# Antibody mutations against a Bradyrhizobium DUF6894 domain-containing protein

Target sequence: MPRFYFDLRDGDKLAVDEEGLELPDIGAVQAEAAISLADMARDAVHSTPLVRNGHRMAIEVRDDAGPVMQVRFSFEVETRKH

Starting heavy chain (HC) and light chain (LC) variable domains, each numbered sequentially: VH: QVQLQESGPGLVAPSQSLSITCTVSGFSFTDYTFNWVRQPPGKGLEWLGMILRDGPRSYNSALKSRLSISKDNSKSQVFLKMNSLHTDDTARYYCARERYLIMDYWGQGTTLTVSS VL: DIVLTQSPASLSASVGETVTITCRASGNIYGNLAWYQQKQGKSPQLLVYSASNLADGVPSRFSGSGSGTQYSLKINSLQPEDFGSYYCQHYDLISSTFGGGTKLEIK

Structure prediction before any mutation:
Amino acid sequence: MPRFYFDLRDGDKLAVDEEGLELPDIGAVQAEAAISLADMARDAVHSTPLVRNGHRMAIEVRDDAGPVMQVRFSFEVETRKH
Amino acid sequence: QVQLQESGPGLVAPSQSLSITCTVSGFSFTDYTFNWVRQPPGKGLEWLGMILRDGPRSYNSALKSRLSISKDNSKSQVFLKMNSLHTDDTARYYCARERYLIMDYWGQGTTLTVSS
Amino acid sequence: DIVLTQSPASLSASVGETVTITCRASGNIYGNLAWYQQKQGKSPQLLVYSASNLADGVPSRFSGSGSGTQYSLKINSLQPEDFGSYYCQHYDLISSTFGGGTKLEIK
């Protein structure tokens, strides 16, 4: 199976994946990245007092030939007062 | 009942490699992120790294070149490997379950002594 | 990288006293801070997360507070079982760091 590398982004921080995961195709890669990012975002909401407006999270996927895809999440809150 | 149990070699010579296993029971293993933390004798806690529930990993940048975390979902096990051991690596090694970014359950830890 | 500085490094107090332990971050951590208790010879246990939320089963005499770079753990009416070490932790999505610890000794 091809090997893909899943770099984790939290704002300006990047955890570079040097080990990777073997996955059969691009559909599996997209599912892995999207599910992991969704779980990270959900966990952030539960355990941080407020996710900072404009805070960006991503999973940046590479293979041996270079970049493959990015899955991104950004949090934007619009507060309406009365 | 939530349980995490670390097991390792106990005593290892310098320059060798370490492999520690965390065996988990009492909850759905694949629903959680796991962390490794160590504590040298008489000193504080040092985060080593984590493996997300879906497999991606992140490491303490100062130790990253020597660390590898992996897991086996079928056995409910998390593994810590560390190469090029020094006497400074003498510590108690813990695995911890992470829920919502925080470590809510910890194993008892296993002691590693690195000695010539 | 965030550095956490705990103070004091050690503290002695009597049963029934109120104590405060502090944790200072090198930059804003937006309340992403936890506190752990470690009794001698035991594993750490979570006390507080999100700066001020008590973990399940933690006595109400424990409280966390703070924002920005300044955080505190307060223990009201100390009990003999509160003796041990206390660690603050900053966490984000991909990393974690611990303060140096505070050893609490009961007189």

All structures and mutational effects were predicted by computation, and none was measured experimentally.

## HC I to D at position 102

HC I102, in CDR-H3, only grazed target S47. Mutation to D was predicted to be neutral and was not kept. The aspartate found no lasting partner, suggesting that this position offered little to a negative charge.

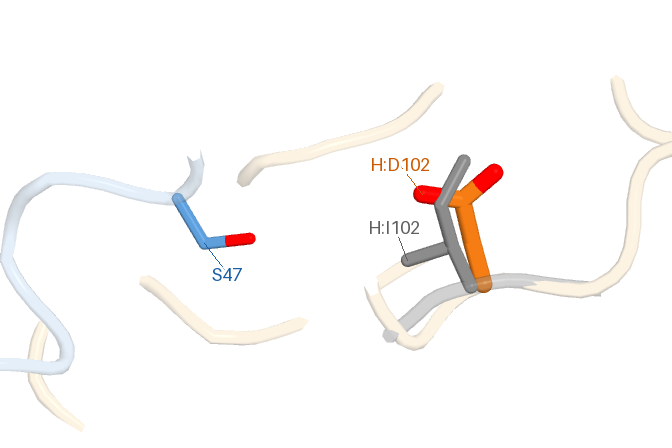
HC I to D at position 102 beside target S47, with the old side chain gray, the new one orange and target residues blue. These views use one predicted model apiece and draw its polar contacts as dashes; the text counts only contacts that most of the models share.

## LC Y to E at position 91

LC Y91, in CDR-L3, lay against target S47 and hydrogen-bonded to its backbone. Replacing it with E was predicted to impair binding. Glutamate kept neither interaction, probably because it lacked both the ring's broad surface and its hydroxyl donor.

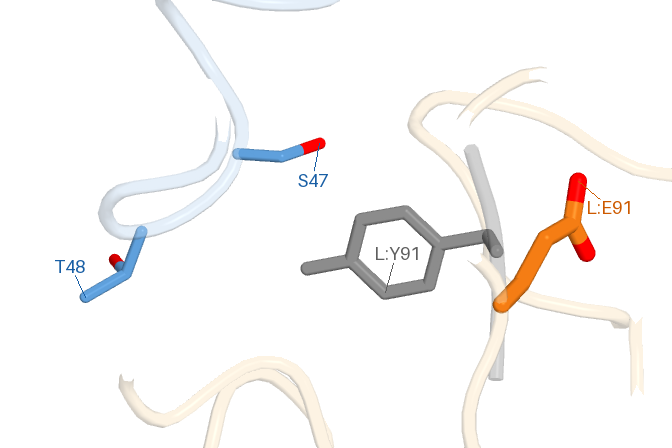
LC Y to E at position 91, with target S47 and T48.

## HC D to N at position 54

HC D54, in CDR-H2, hydrogen-bonded to target S36 and sat near the target's acidic E32 and D39. With N here, predicted binding was stronger, making this the best design so far. Asparagine kept the hydrogen bond and touched target M40. Its similar shape without the charge likely relieved repulsion.

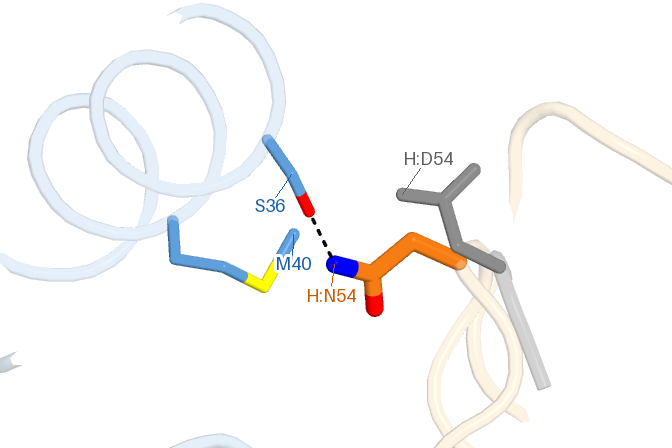
HC D to N at position 54 near target S36 and M40, with the old binder overlaid on the new pose.

## HC R to Y at position 53

HC R53 formed a salt bridge with target D43, bonded to the D39 backbone and touched M40, but lay near the target's positive R42. Mutation to Y was predicted to be neutral, so R stayed. Tyrosine retained only the M40 contact. Relief from repulsion may have offset the lost bonds.

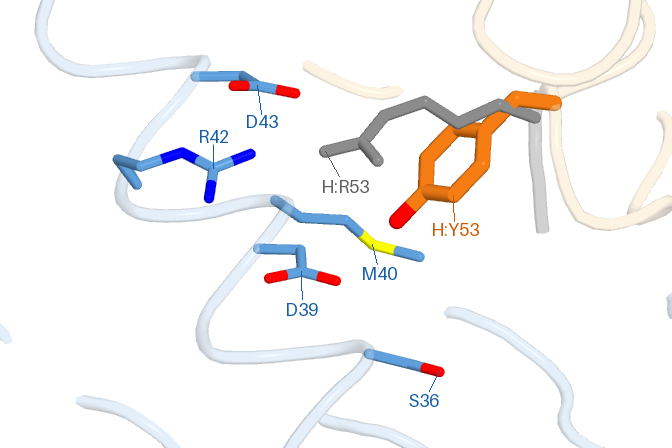
HC R to Y at position 53, with target D39, M40, R42 and D43.

## HC P to F at position 56

HC P56 rested against target A15 and D17. The calculation disfavored F at this position. The ring reached target F6, L8 and S36 instead, while HC R53 and N54 lost contact with M40. Exchanging a compact, rigid proline for a bulky aromatic may have unsettled CDR-H2.

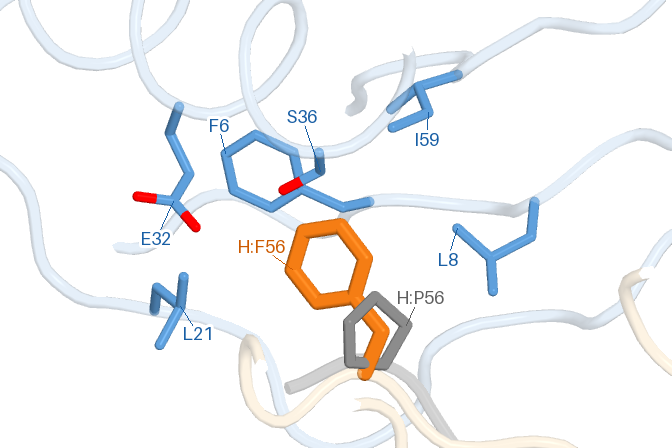
HC P to F at position 56 near target F6, L8 and S36, with the old binder overlaid on the new pose.

## HC P to F at position 56 and LC Y to D at position 30

This design paired the same HC mutation with one at LC Y30, a CDR-L1 residue lying against target R52. The pair was predicted to be deleterious. LC D30 gained a salt bridge with R52, but HC F56 sat much as before and plausibly caused the penalty again. The aspartate's own effect remained unknown.

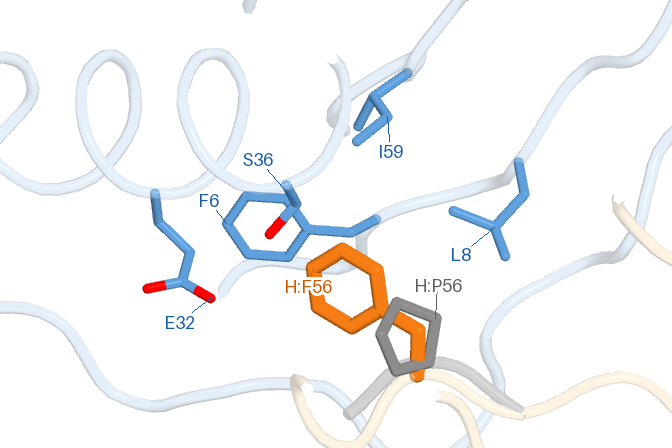
HC P to F at position 56 by target F6, L8 and S36, with the old binder superimposed on the new pose.

## LC I to M at position 94

LC I94 nestled among the target's L8, D10, K13, L14 and A15. Mutation to M left predicted binding essentially unchanged and was not retained. Methionine covered the same patch and reached target R9, but its flexibility may have cancelled any gain.

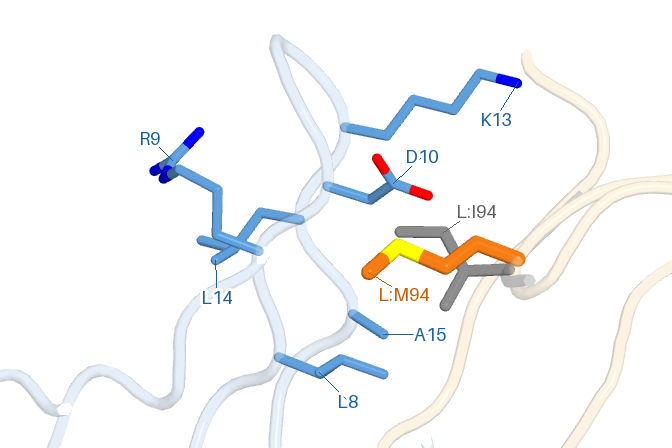
LC I to M at position 94, with target L8, R9, D10 and K13 to A15.

## HC L to I at position 52 and G to A at position 55

HC L52 brushed target L8, A15 and M40, while HC G55 had no persistent contact. Together, the mutations were predicted to be neutral and were set aside. The pose shifted: HC I52 met target L8, S36 and M40, and HC A55 met F6, L21 and E32. HC R53 gained a salt bridge with E32 but lost D39 and M40 contacts, apparently an even trade.

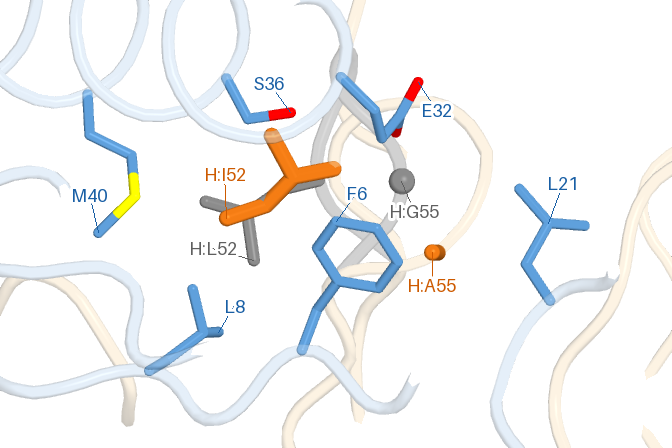
HC L to I at position 52 and G to A at position 55 near target F6, L8, E32 and M40, with the old binder overlaid on the new pose.

## HC L to M at position 101

HC L101 sat against target D43 and A44. The calculation rated M about equally, so L remained. Methionine touched A44 and S47, suggesting that either hydrophobic side chain could cover this spot.

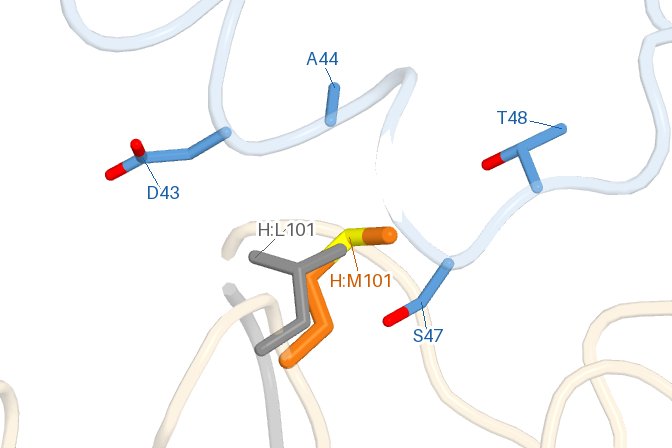
HC L to M at position 101, with target D43, A44 and S47.

## LC Y to D at position 49

LC Y49, a framework residue, just reached target S47. Mutation to D was predicted to be neutral and was dropped. Aspartate made no stable contact, consistent with a peripheral position.

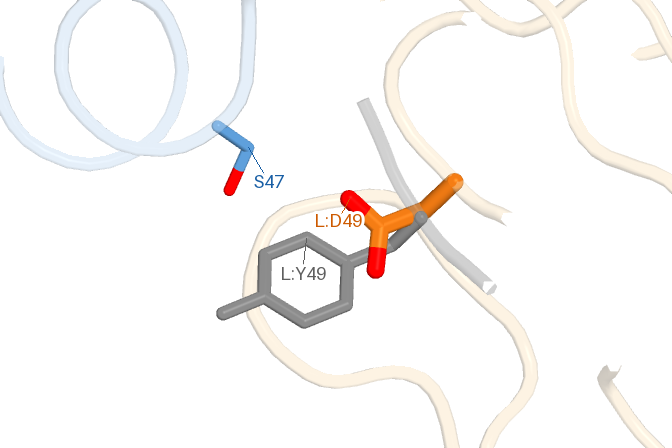
LC Y to D at position 49 beside target S47.

## HC R to K at position 57 and LC S to I at position 95

HC R57 bonded backbone to backbone with target V16, touched E18 and formed a salt bridge with E19. LC S95 hydrogen-bonded to target K13. The double mutation was expected to leave affinity similar and was not adopted. Lysine kept the backbone bond and paired with E18, perhaps an equivalent partner, while isoleucine touched K13 without bonding to it.

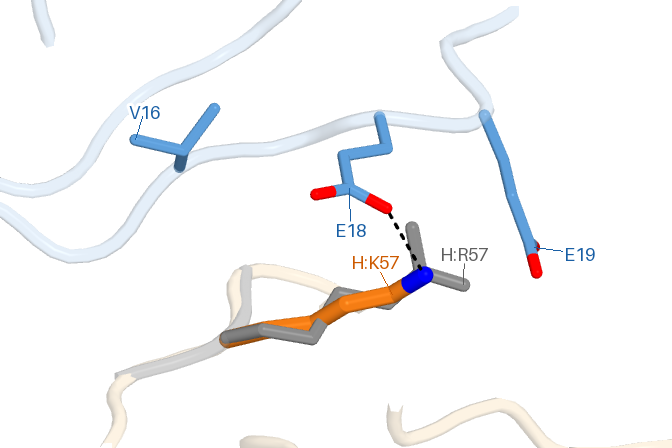
HC R to K at position 57, with target V16, E18 and E19.

## HC I to L at position 102

By now, HC I102 had no consistent target contact. Mutation to L was predicted to be beneficial and joined HC N54 in the best design so far. Leucine only skimmed target S47, so its contacts did not explain the gain. Its different branching may have helped position CDR-H3.

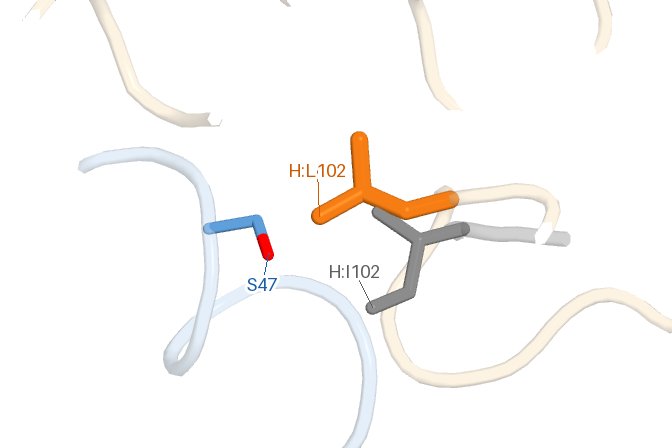
HC I to L at position 102 beside target S47.

## HC R to I at position 57 and LC S to Q at position 95

HC R57 still engaged target V16, E18 and E19, and LC S95 still bonded to target K13. Predicted binding was about the same with both mutated, so neither was kept. Glutamine preserved the K13 bond, while isoleucine lost the salt bridge but retained the V16 backbone bond. The charge therefore seemed dispensable, at least in this pairing.

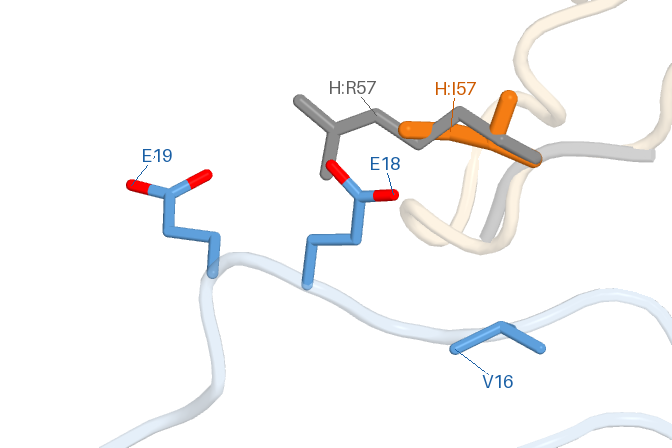
HC R to I at position 57, with target V16, E18 and E19.

## LC I to V at position 94

LC I94 still spanned target L8, D10 and K13 to A15. Shortening it to V was predicted to be neutral, and I stayed. Valine gave up L14 but held the rest, so the patch appeared tolerant of hydrophobic side chains of varied length.

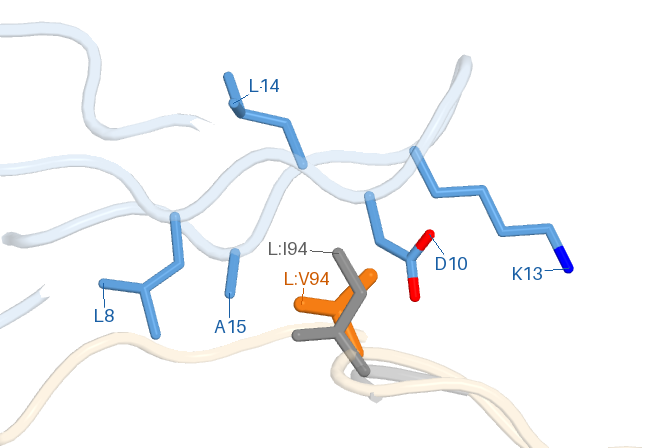
LC I to V at position 94, with target L8, D10 and K13 to A15.

## HC L to A at position 52 and LC N to D at position 32

HC L52 now touched target M40, and LC N32 hydrogen-bonded to target T48. The pair was expected to enhance affinity, and both entered the best design so far. LC D32 kept the T48 bond and added a salt bridge with target R52, whose backbone also bonded to LC Y30. HC A52 made only faint contact with target L8, while HC P56 gained contact there. Charge pairing and extra room were both plausible causes, but neither mutation was tested alone.

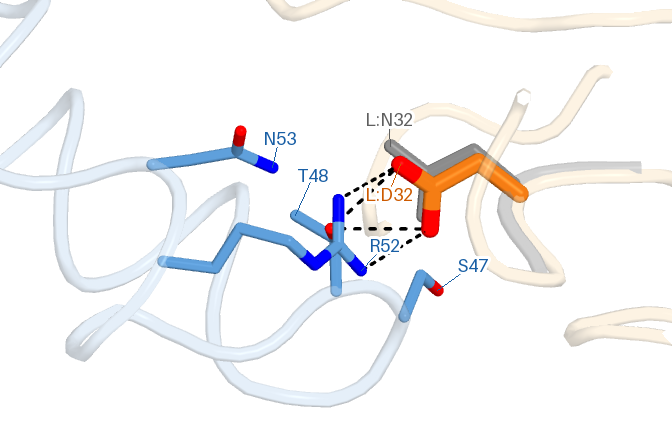
LC N to D at position 32, with target S47, T48, R52 and N53.

## LC D to T at position 92

LC D92 formed a salt bridge with target K13 but sat near the target's acidic D10. Mutation to T was predicted to be neutral and was not kept. Threonine merely brushed D10, so attraction and repulsion probably vanished together.

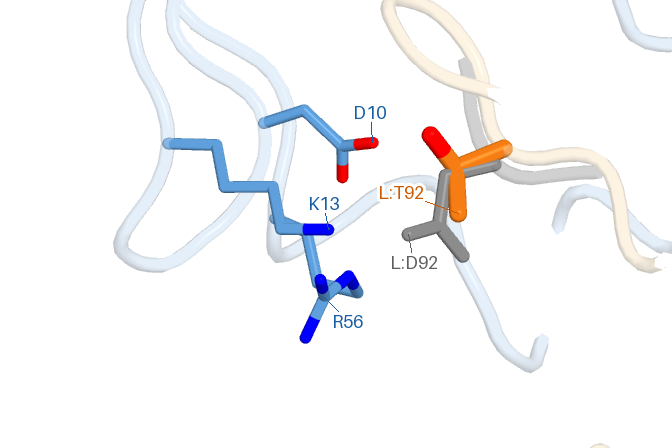
LC D to T at position 92, with target D10, K13 and R56.

## The final design

The best design overall carried HC L to A at position 52, D to N at position 54 and I to L at position 102, plus LC N to D at position 32. Its interface was modelled confidently, and predicted binding was far stronger than at the start.

Final sequences: VH: QVQLQESGPGLVAPSQSLSITCTVSGFSFTDYTFNWVRQPPGKGLEWLGMIARNGPRSYNSALKSRLSISKDNSKSQVFLKMNSLHTDDTARYYCARERYLLMDYWGQGTTLTVSS VL: DIVLTQSPASLSASVGETVTITCRASGNIYGDLAWYQQKQGKSPQLLVYSASNLADGVPSRFSGSGSGTQYSLKINSLQPEDFGSYYCQHYDLISSTFGGGTKLEIK

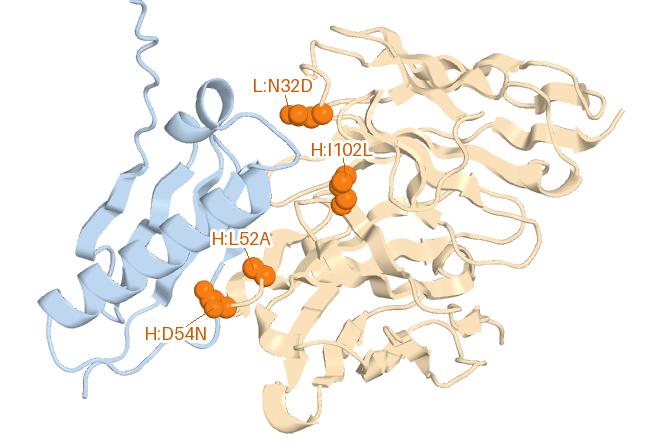
The final complex, with the target pale blue, the binder pale orange and the mutated side chains as orange spheres.

## What the predictions favored against this target

The modelled interface rested on hydrogen bonds from LC S50, LC Y91 and HC Y100 to target S47, and on hydrophobic residues at HC 101, LC 93 and LC 94 covering target A44, M57 and the L8 to A15 stretch. HC 57 supplied a backbone bond to target V16 with every side chain tried, and HC R53 paired with target D43, though tyrosine did about as well.

The predictions favored neutral N at HC 54, P at HC 56, L at HC 102, and a small residue at HC 52 together with an acid at LC 32 facing target R52. They argued against a negative charge near target E32 and D39, a bulky aromatic at HC 56, and trading LC Y91 for glutamate.